Student: The target is a DUF6299 domain-containing protein from an unclassified Streptomyces, possibly just one domain of it: MPLRPVLGALGAAAAAVLALSTPATAAPDANLTIDQTARLSADGTVTVYGTYRCFDANGLVFVGAAISQDPSATRYGIGGTRAVCDGAYHRWHNSGTVTPNRLTPGPARVEAALVELSSHNGLPLPDIHATRHRDVVLVAD

The starting design is a nanobody: QVQLQESGGGLVQPGGSLRLSCAASGSISSFTYMGWYRQPPGKQREWVATIILFNITAYADSVKGRFAISRDNAKNTVYLQMNDLKPEDTAVYYCNAQRRRRLSWGQGTQVTVSS

The two are predicted to dock like this:
């Protein structure tokens, strides 16, 4: 599998250390980013934004994202946005409703990934191409 | 080994709706893949919908916009909401799930769309 595992390094300080400790041969931040601001609506809908770039893929590629506000708290998956893998940079955004609504405006942590869903022996199985974590600010709409 | 049991099938008129359930005997929070397949009369089993990490979902073209897959980890259950049903949706519907490279299948539930 060509997917490079990110060791789950977290935060800008951890990302900077891992960028120095990971070979600079790939610029992982250039291929998948997470914007510093995410939005929270009154009904619990969270929207997260970023950029991505991917190249020709055999299957369907998505940008998936999840959000949490406490390391011990539930991570909320906020779905996937279909990616266009043409080698150009594109913006992505994912929206999901969190029920029960336990998220509040303020600091949060987002995990995002490029995930390919391709057929293996007739089953559509996921392959992870890139993973990013970022501390963000969840802003009330 | 996880056991899967489908329910919610039945006879419905064209344009109607059904919600299928797939109850698992254990926790589904660690599953890498959960999906729905169907076997129409006289045809091979075909993929319908998949839910994976991050609640990413994917659908066969024939059901896109009409079907929605979801999961409830607290109830260890995956759902398939089927709307605007058509005669060609008639099939035995199976759920499956993969955990630690082990694939499990349910026994199936019959859906018949007929006037």
């Amino acid at each position: 599998m060509p997917l490079r595992p990110v060791l789950g390094a977290l935060g800008a300080a951890a990302a900077a250390v891992l960028a120095l400790s990971t070979p600079a041969t790939a610029a992982p931040d250039a291929n998948l980013t997470i914007d510093q601001t995410a939005r929270l609506s009154a009904d619990g809908t969270v929207t997260v934004y970023g950029t991505y770039r991917c190249f020709d893929a055999n299957g369907l590629v998505f940008v998936g994202a999840a959000i949490s506000q406490d390391p011990s708290a539930t991570r909320y998956g906020i779905g996937g946005t279909r990616a266009v893998c043409d080698g150009a940079y594109h913006r992505w955004h994912n929206s999901g409703t969190v029920t029960p609504n336990r998220l509040t405006p303020g600091p949060a942590r987002v995990e995002a990934a490029l995930v390919e869903l391709s057929s293996h022996n007739g089953l559509p199985l996921p392959d992870i191409h890139a993973t990013r974590h970022r501390d963000v600010v969840l802003v009330a709409d | 080994q996880v056991q899967l049991q489908e329910s919610g099938g039945g006879l419905v008129q064209p344009g109607g709706s059904l919600r299928l359930s797939c109850a698992a005997s254990g926790s589904i929070s660690s599953f890498t893949y959960m999906g729905w397949y169907r076997q129409p009369p006289g045809k091979q089993r075909e993929w319908v919908a998949t839910i994976i990490l991050f609640n990413i979902t994917a659908y066969a073209d024939s059901v896109k916009g009409r079907f929605a897959i979801s999961r409830d980890n607290a109830k260890n259950t995956v759902y398939l909401q089927m709307n605007d049903l058509k005669p060609e949706d008639t099939a035995v519907y199976y759920c499956n799930a993969q955990r630690r490279r082990r694939l499990s299948w349910g026994q199936g539930t019959q859906v018949t769309v007929s006037s």

How does it sit?

Tutor: Numbering each chain sequentially, the binder's CDR2 lies across the target's strands. Its Phe54 covers target Gly64, Ala65, Ala66, Glu111, Ala113 and Val115, and forms a backbone-to-backbone hydrogen bond with Gly79. Binder Ile56 meets target Phe62, Gly64, Gly80 and Val115, while Ile52 meets target Leu117 and Pro126. Binder Tyr33, Tyr37, Trp47 and Leu103 line the target's Leu123 to Leu125 stretch. All structures and outcomes here are computed, and none is confirmed by experiment.

Student: What comes of the first step, glutamate in place of binder Ile52 and arginine in place of Asn55?

Tutor: Predicted binding is greatly reduced, and no reliable pose emerges. Asn55 only grazes target Gly77 and Gly79, whereas Ile52 has nonpolar partners, so burying a charge at 52 is a plausible cause.

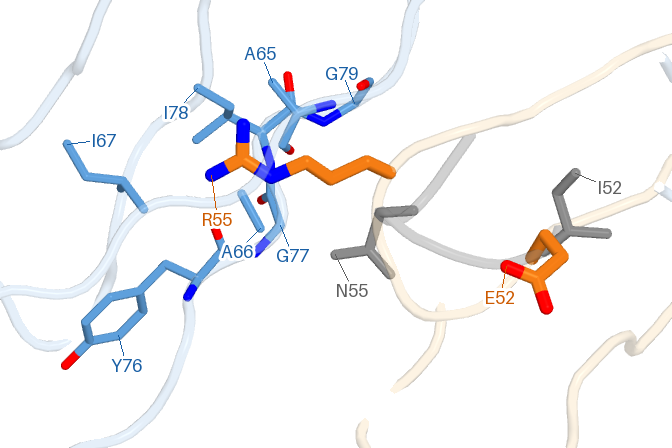
The Glu52 and Arg55 substitutions on the earlier pose near target Ala66, Gly77 and Gly79, with old side chains gray, new ones orange and target residues blue. These views use one predicted model apiece and draw its polar contacts as dashes; only those that persist from model to model count as bonds in the text.

Student: And aspartate in place of Thr57, with alanine in place of Leu103?

Tutor: That is a predicted loss, with the pose uncertain. Thr57 only brushes target Phe62, but Leu103 rests against target Leu123. Either the added charge or the shortened side chain could be responsible.

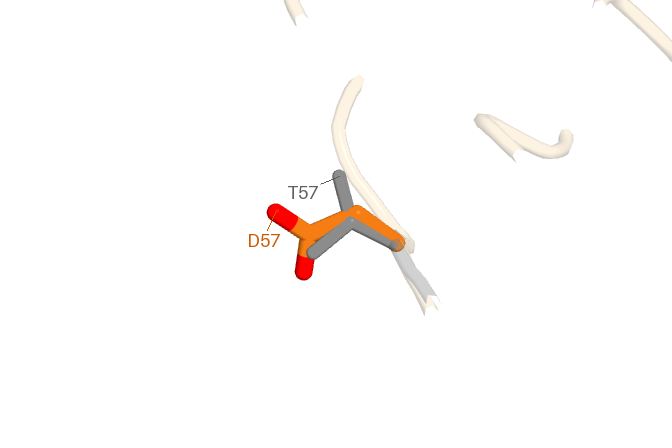
The Asp57 substitution on the earlier pose, with no target residue near enough to draw.

Student: What about phenylalanine in place of Tyr33 and histidine in place of Phe54?

Tutor: Predicted binding is essentially unchanged, so the starting design remains the current lead. The pose shifts: residue 33 trades target Pro124 and Leu125 for Pro126, and residue 54 leaves its patch for target Arg75. Binder Arg45 now meets target Leu123, and Asn55 hydrogen-bonds to the backbone of target Arg75, which may compensate.

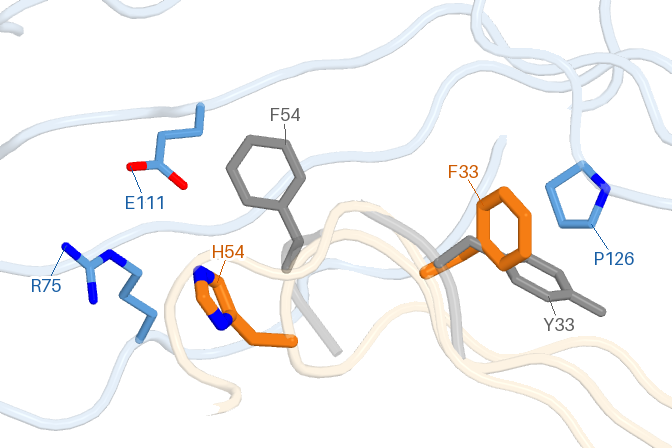
The His54 and Phe33 substitutions near target Arg75, Glu111 and Pro126, with the old binder on the new pose.

Student: And glutamine in place of Thr32, with serine in place of Tyr33?

Tutor: Predicted binding is improved, and this becomes the current lead. Residue 32 grazes target Pro126 either way. Ser33 touches target Pro124 and Leu125 more lightly than tyrosine, while binder Gln98 settles against Leu125. Removing the bulky ring may let CDR3 approach, though neither substitution is tested alone.

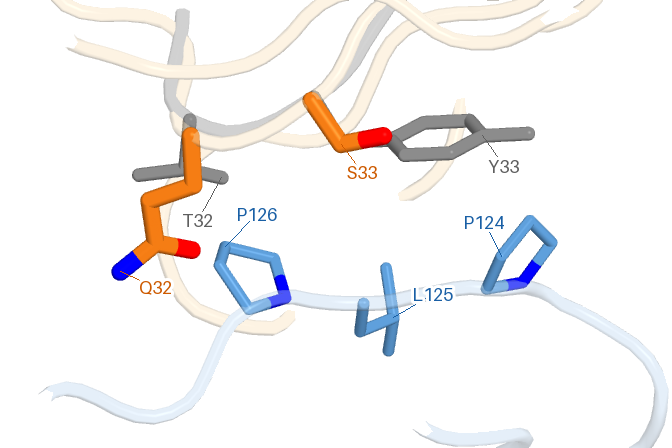
The Ser33 and Gln32 substitutions beside target Pro124, Leu125 and Pro126.

Student: How about leucine in place of Phe54 and phenylalanine in place of Leu103?

Tutor: The pair is predicted to be tolerated, with no real gain, and is not kept. The binder docks differently, with Leu54 on target Arg75 and the Gly79 hydrogen bond gone. Residue 103 exchanges target Leu123 for His120, Leu125 and Pro126, perhaps offsetting that loss.

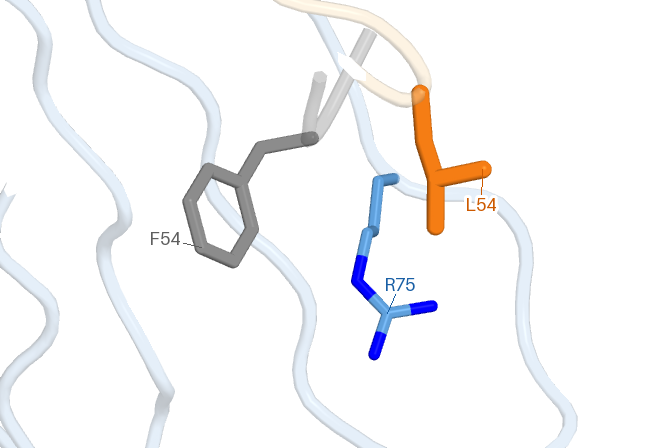
The Leu54 substitution near target Arg75, with the old binder on the new pose.

Student: Suppose leucine in place of Phe54 comes with leucine in place of Asn96?

Tutor: Then the predicted effect is negative. The pose shifts and Leu54 again moves to target Arg75. Leu96 skims target Leu123, as asparagine does, and also Leu125, probably too lightly to repay the lost ring contacts.

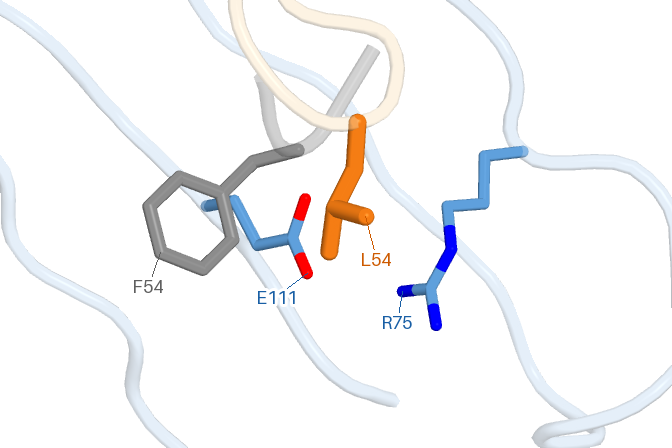
The Leu54 substitution near target Arg75 and Glu111, with the old binder on the new pose.

Student: And lysine in place of Phe54, with tyrosine in place of Gln98?

Tutor: Predicted binding is reduced. In a different pose, Lys54 hardly reaches target Arg75 and Glu111, and Tyr98 loses glutamine's contact with target Leu125. A flexible, charged chain seems a poor replacement for a flat ring lying over glycine and alanines.

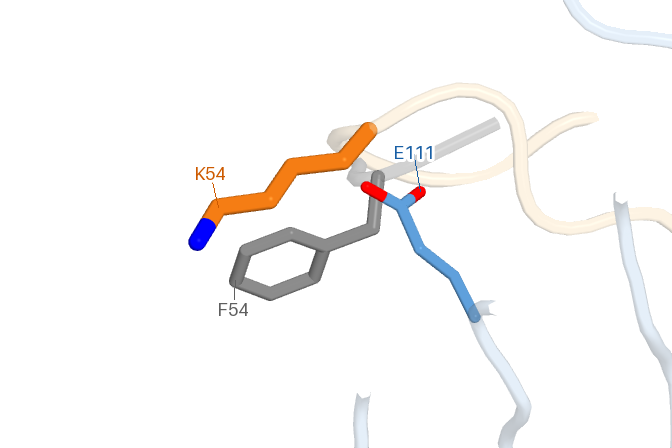
The Lys54 substitution near target Glu111, with the old binder on the new pose.

Student: What follows from serine in place of Ile52 and arginine in place of Ala58?

Tutor: A large predicted loss, with no dependable pose. Serine probably cannot cover target Leu117 and Pro126 as isoleucine does, and arginine may crowd target Phe62 and Leu117, which Ala58 just touches.

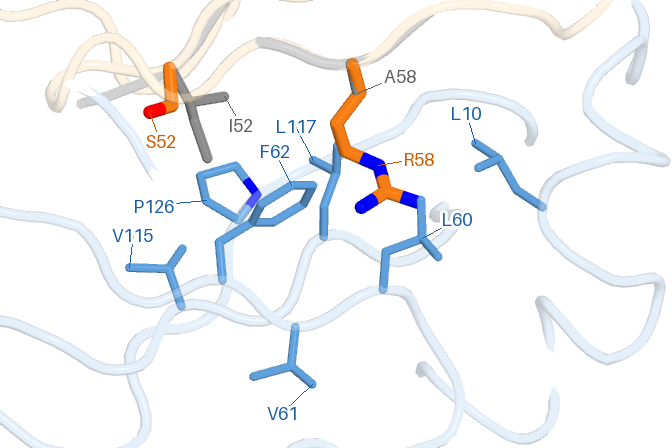
The Arg58 and Ser52 substitutions on the earlier pose near target Phe62, Val115, Leu117 and Pro126.

Student: And aspartate in place of Ile52, with phenylalanine in place of Leu103?

Tutor: This step is predicted to be very damaging, and the binder cannot be placed reliably. Since Phe103 appears in a tolerated pair, suspicion falls on aspartate's charge facing nonpolar target Leu117 and Pro126.

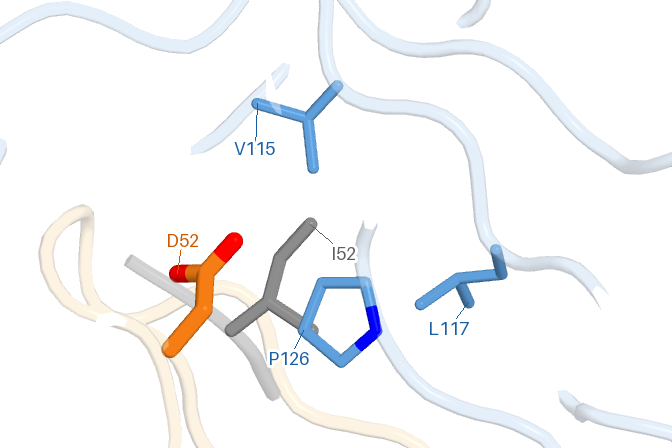
The Asp52 substitution with target Val115, Leu117 and Pro126.

Student: What about methionine in place of Ile52 and leucine in place of Gln98?

Tutor: That is a predicted gain, and both enter the current lead. Met52 keeps target Leu117 and Pro126, while Leu98 keeps target Leu125 and adds Pro126. Binder Leu53 and Leu103 ease away from target Ile128 and Leu123, respectively. Both new side chains are hydrophobic, which likely suits this leucine- and proline-rich surface, but the credit cannot be divided.

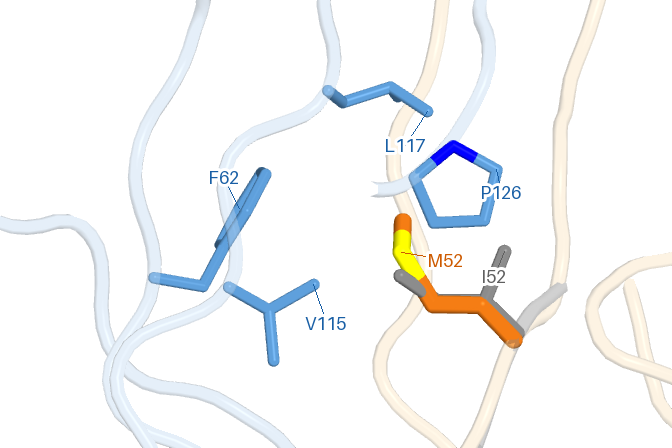
The Met52 substitution among target Phe62, Val115, Leu117 and Pro126.

Student: And threonine in place of Ile56, with methionine in place of Leu103?

Tutor: Predicted binding is sharply reduced. Thr56 retains target Phe62 but loses Gly64, Gly80 and Val115. Binder Phe54 gains target Ala112 yet loses its Gly79 hydrogen bond. Met103 sits more firmly on target Leu125, so the smaller, more polar threonine is the likelier cause.

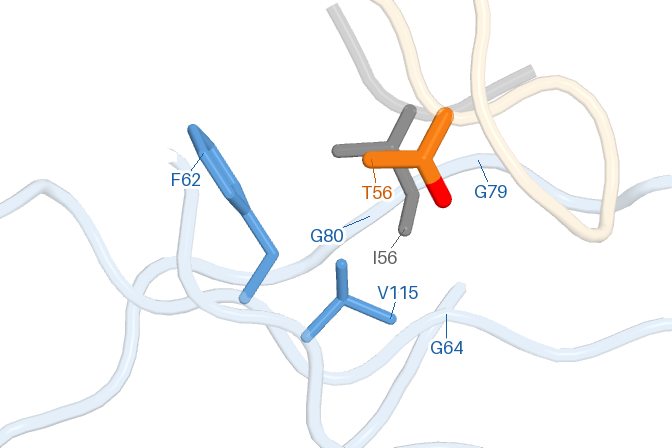
The Thr56 substitution among target Phe62, Gly64, Gly79, Gly80 and Val115.

Student: How about leucine in place of Ile56 and isoleucine in place of Leu98?

Tutor: The predicted effect is strongly negative. Leu56 loses target Gly80 and Val115, Ile98 loses target Pro126, and Phe54's hydrogen bond disappears again. These side chains differ only in branching, so shape appears to matter as well as hydrophobicity.

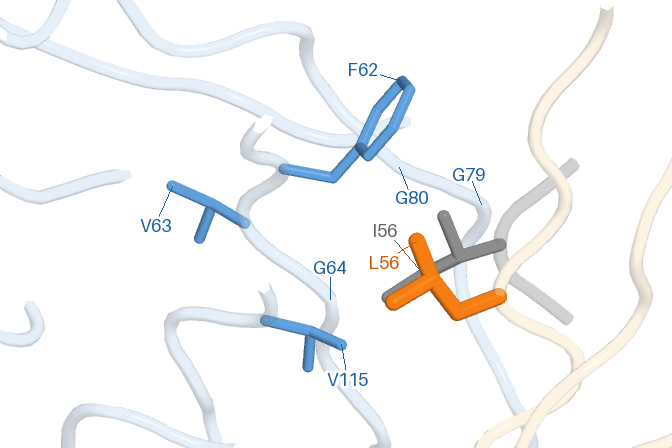
The Leu56 substitution among target Phe62, Gly64, Gly79, Gly80 and Val115.

Student: And histidine in place of Phe54, with aspartate in place of Asn55?

Tutor: That brings a large predicted loss. Of phenylalanine's target partners, His54 keeps only Glu111. Residue 55 leaves the target glycines for Arg75, possibly drawn by opposite charge. In the shifted pose, binder Tyr37 gains target Leu125 and a hydrogen bond to Pro124's backbone, but Met52 loses target Leu117 and Ile56 loses target Val115.

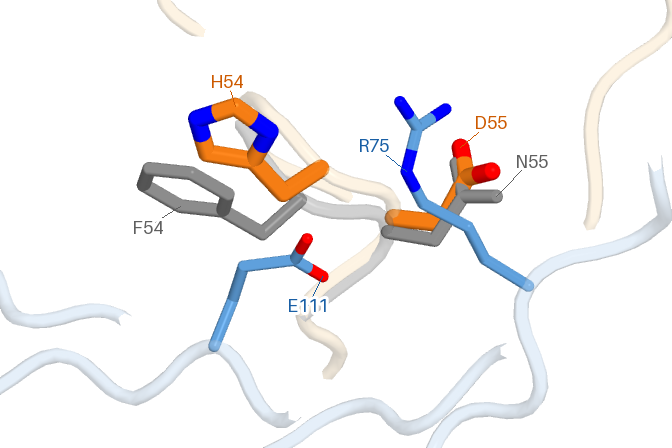
The His54 and Asp55 substitutions near target Arg75 and Glu111, with the old binder on the new pose.

Student: What of leucine in place of Met52 and alanine in place of Phe54?

Tutor: They are predicted to be highly damaging, leaving no trustworthy pose. Alanine's methyl group presumably cannot span target Gly64 to Ala66 as the ring does, though leucine may also fit target Leu117 and Pro126 less well.

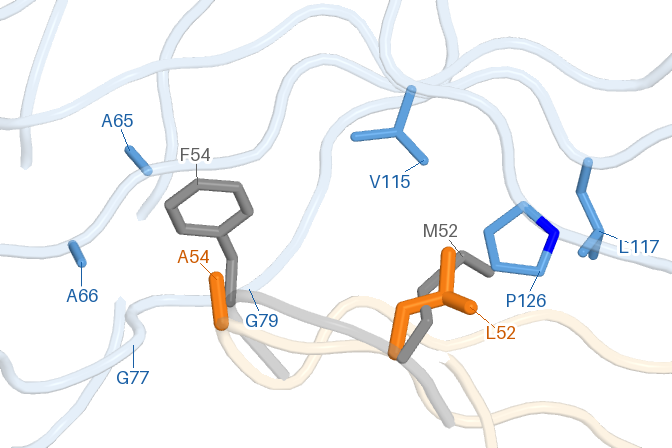
The Ala54 and Leu52 substitutions on the earlier pose near target Ala65, Ala66, Leu117 and Pro126.

Student: And isoleucine in place of Leu53, with glutamate in place of Arg99?

Tutor: The predicted effect is positive, and both are kept. Where Leu53 only brushes target Ile128, Ile53 nestles against it and Val115. Binder Met52 adds target Phe62, and Phe54 adds target Ala112. Closer hydrophobic packing may explain the gain. Residue 99 has no lasting contact either way, so contacts cannot explain any part it plays.

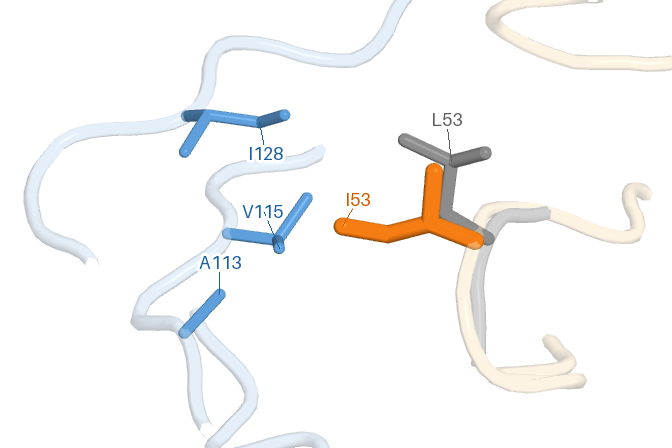
The Ile53 substitution beside target Ala113, Val115 and Ile128.

Student: Which design is best overall?

Tutor: The current lead, whose predicted binding is greatly improved over the start, with a confidently modelled interface. It carries Gln32, Ser33, Met52, Ile53, Leu98 and Glu99: QVQLQESGGGLVQPGGSLRLSCAASGSISSFQSMGWYRQPPGKQREWVATIMIFNITAYADSVKGRFAISRDNAKNTVYLQMNDLKPEDTAVYYCNALERRRLSWGQGTQVTVSS

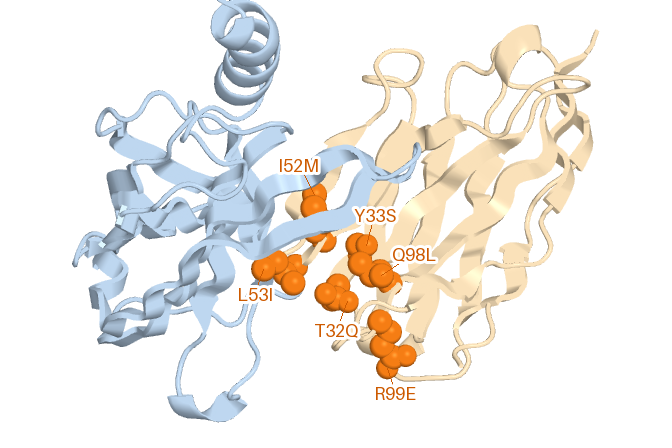
The whole final complex, with the target pale blue, the binder pale orange and side chains that differ from the start as orange spheres.

Student: So what does this target want from a binder?

Tutor: The predictions favor a closely fitted, hydrophobic CDR2. That means methionine at 52 against target Phe62, Leu117 and Pro126, isoleucine at 53 against Val115 and Ile128, phenylalanine at 54 over Gly64 to Ala66 with its backbone bonded to Gly79, and isoleucine at 56 reaching Gly80 and Val115. Alongside, the binder's small Ser33, nonpolar Leu98 and aromatic Tyr37, Trp47 and Trp105 hold target Leu123 to Pro126.

They disfavor charged or small polar residues at 52, and threonine or leucine at 56. Replacing Phe54 at best breaks even, in an altered pose. Because every step pairs two substitutions, each single-position preference remains an inference.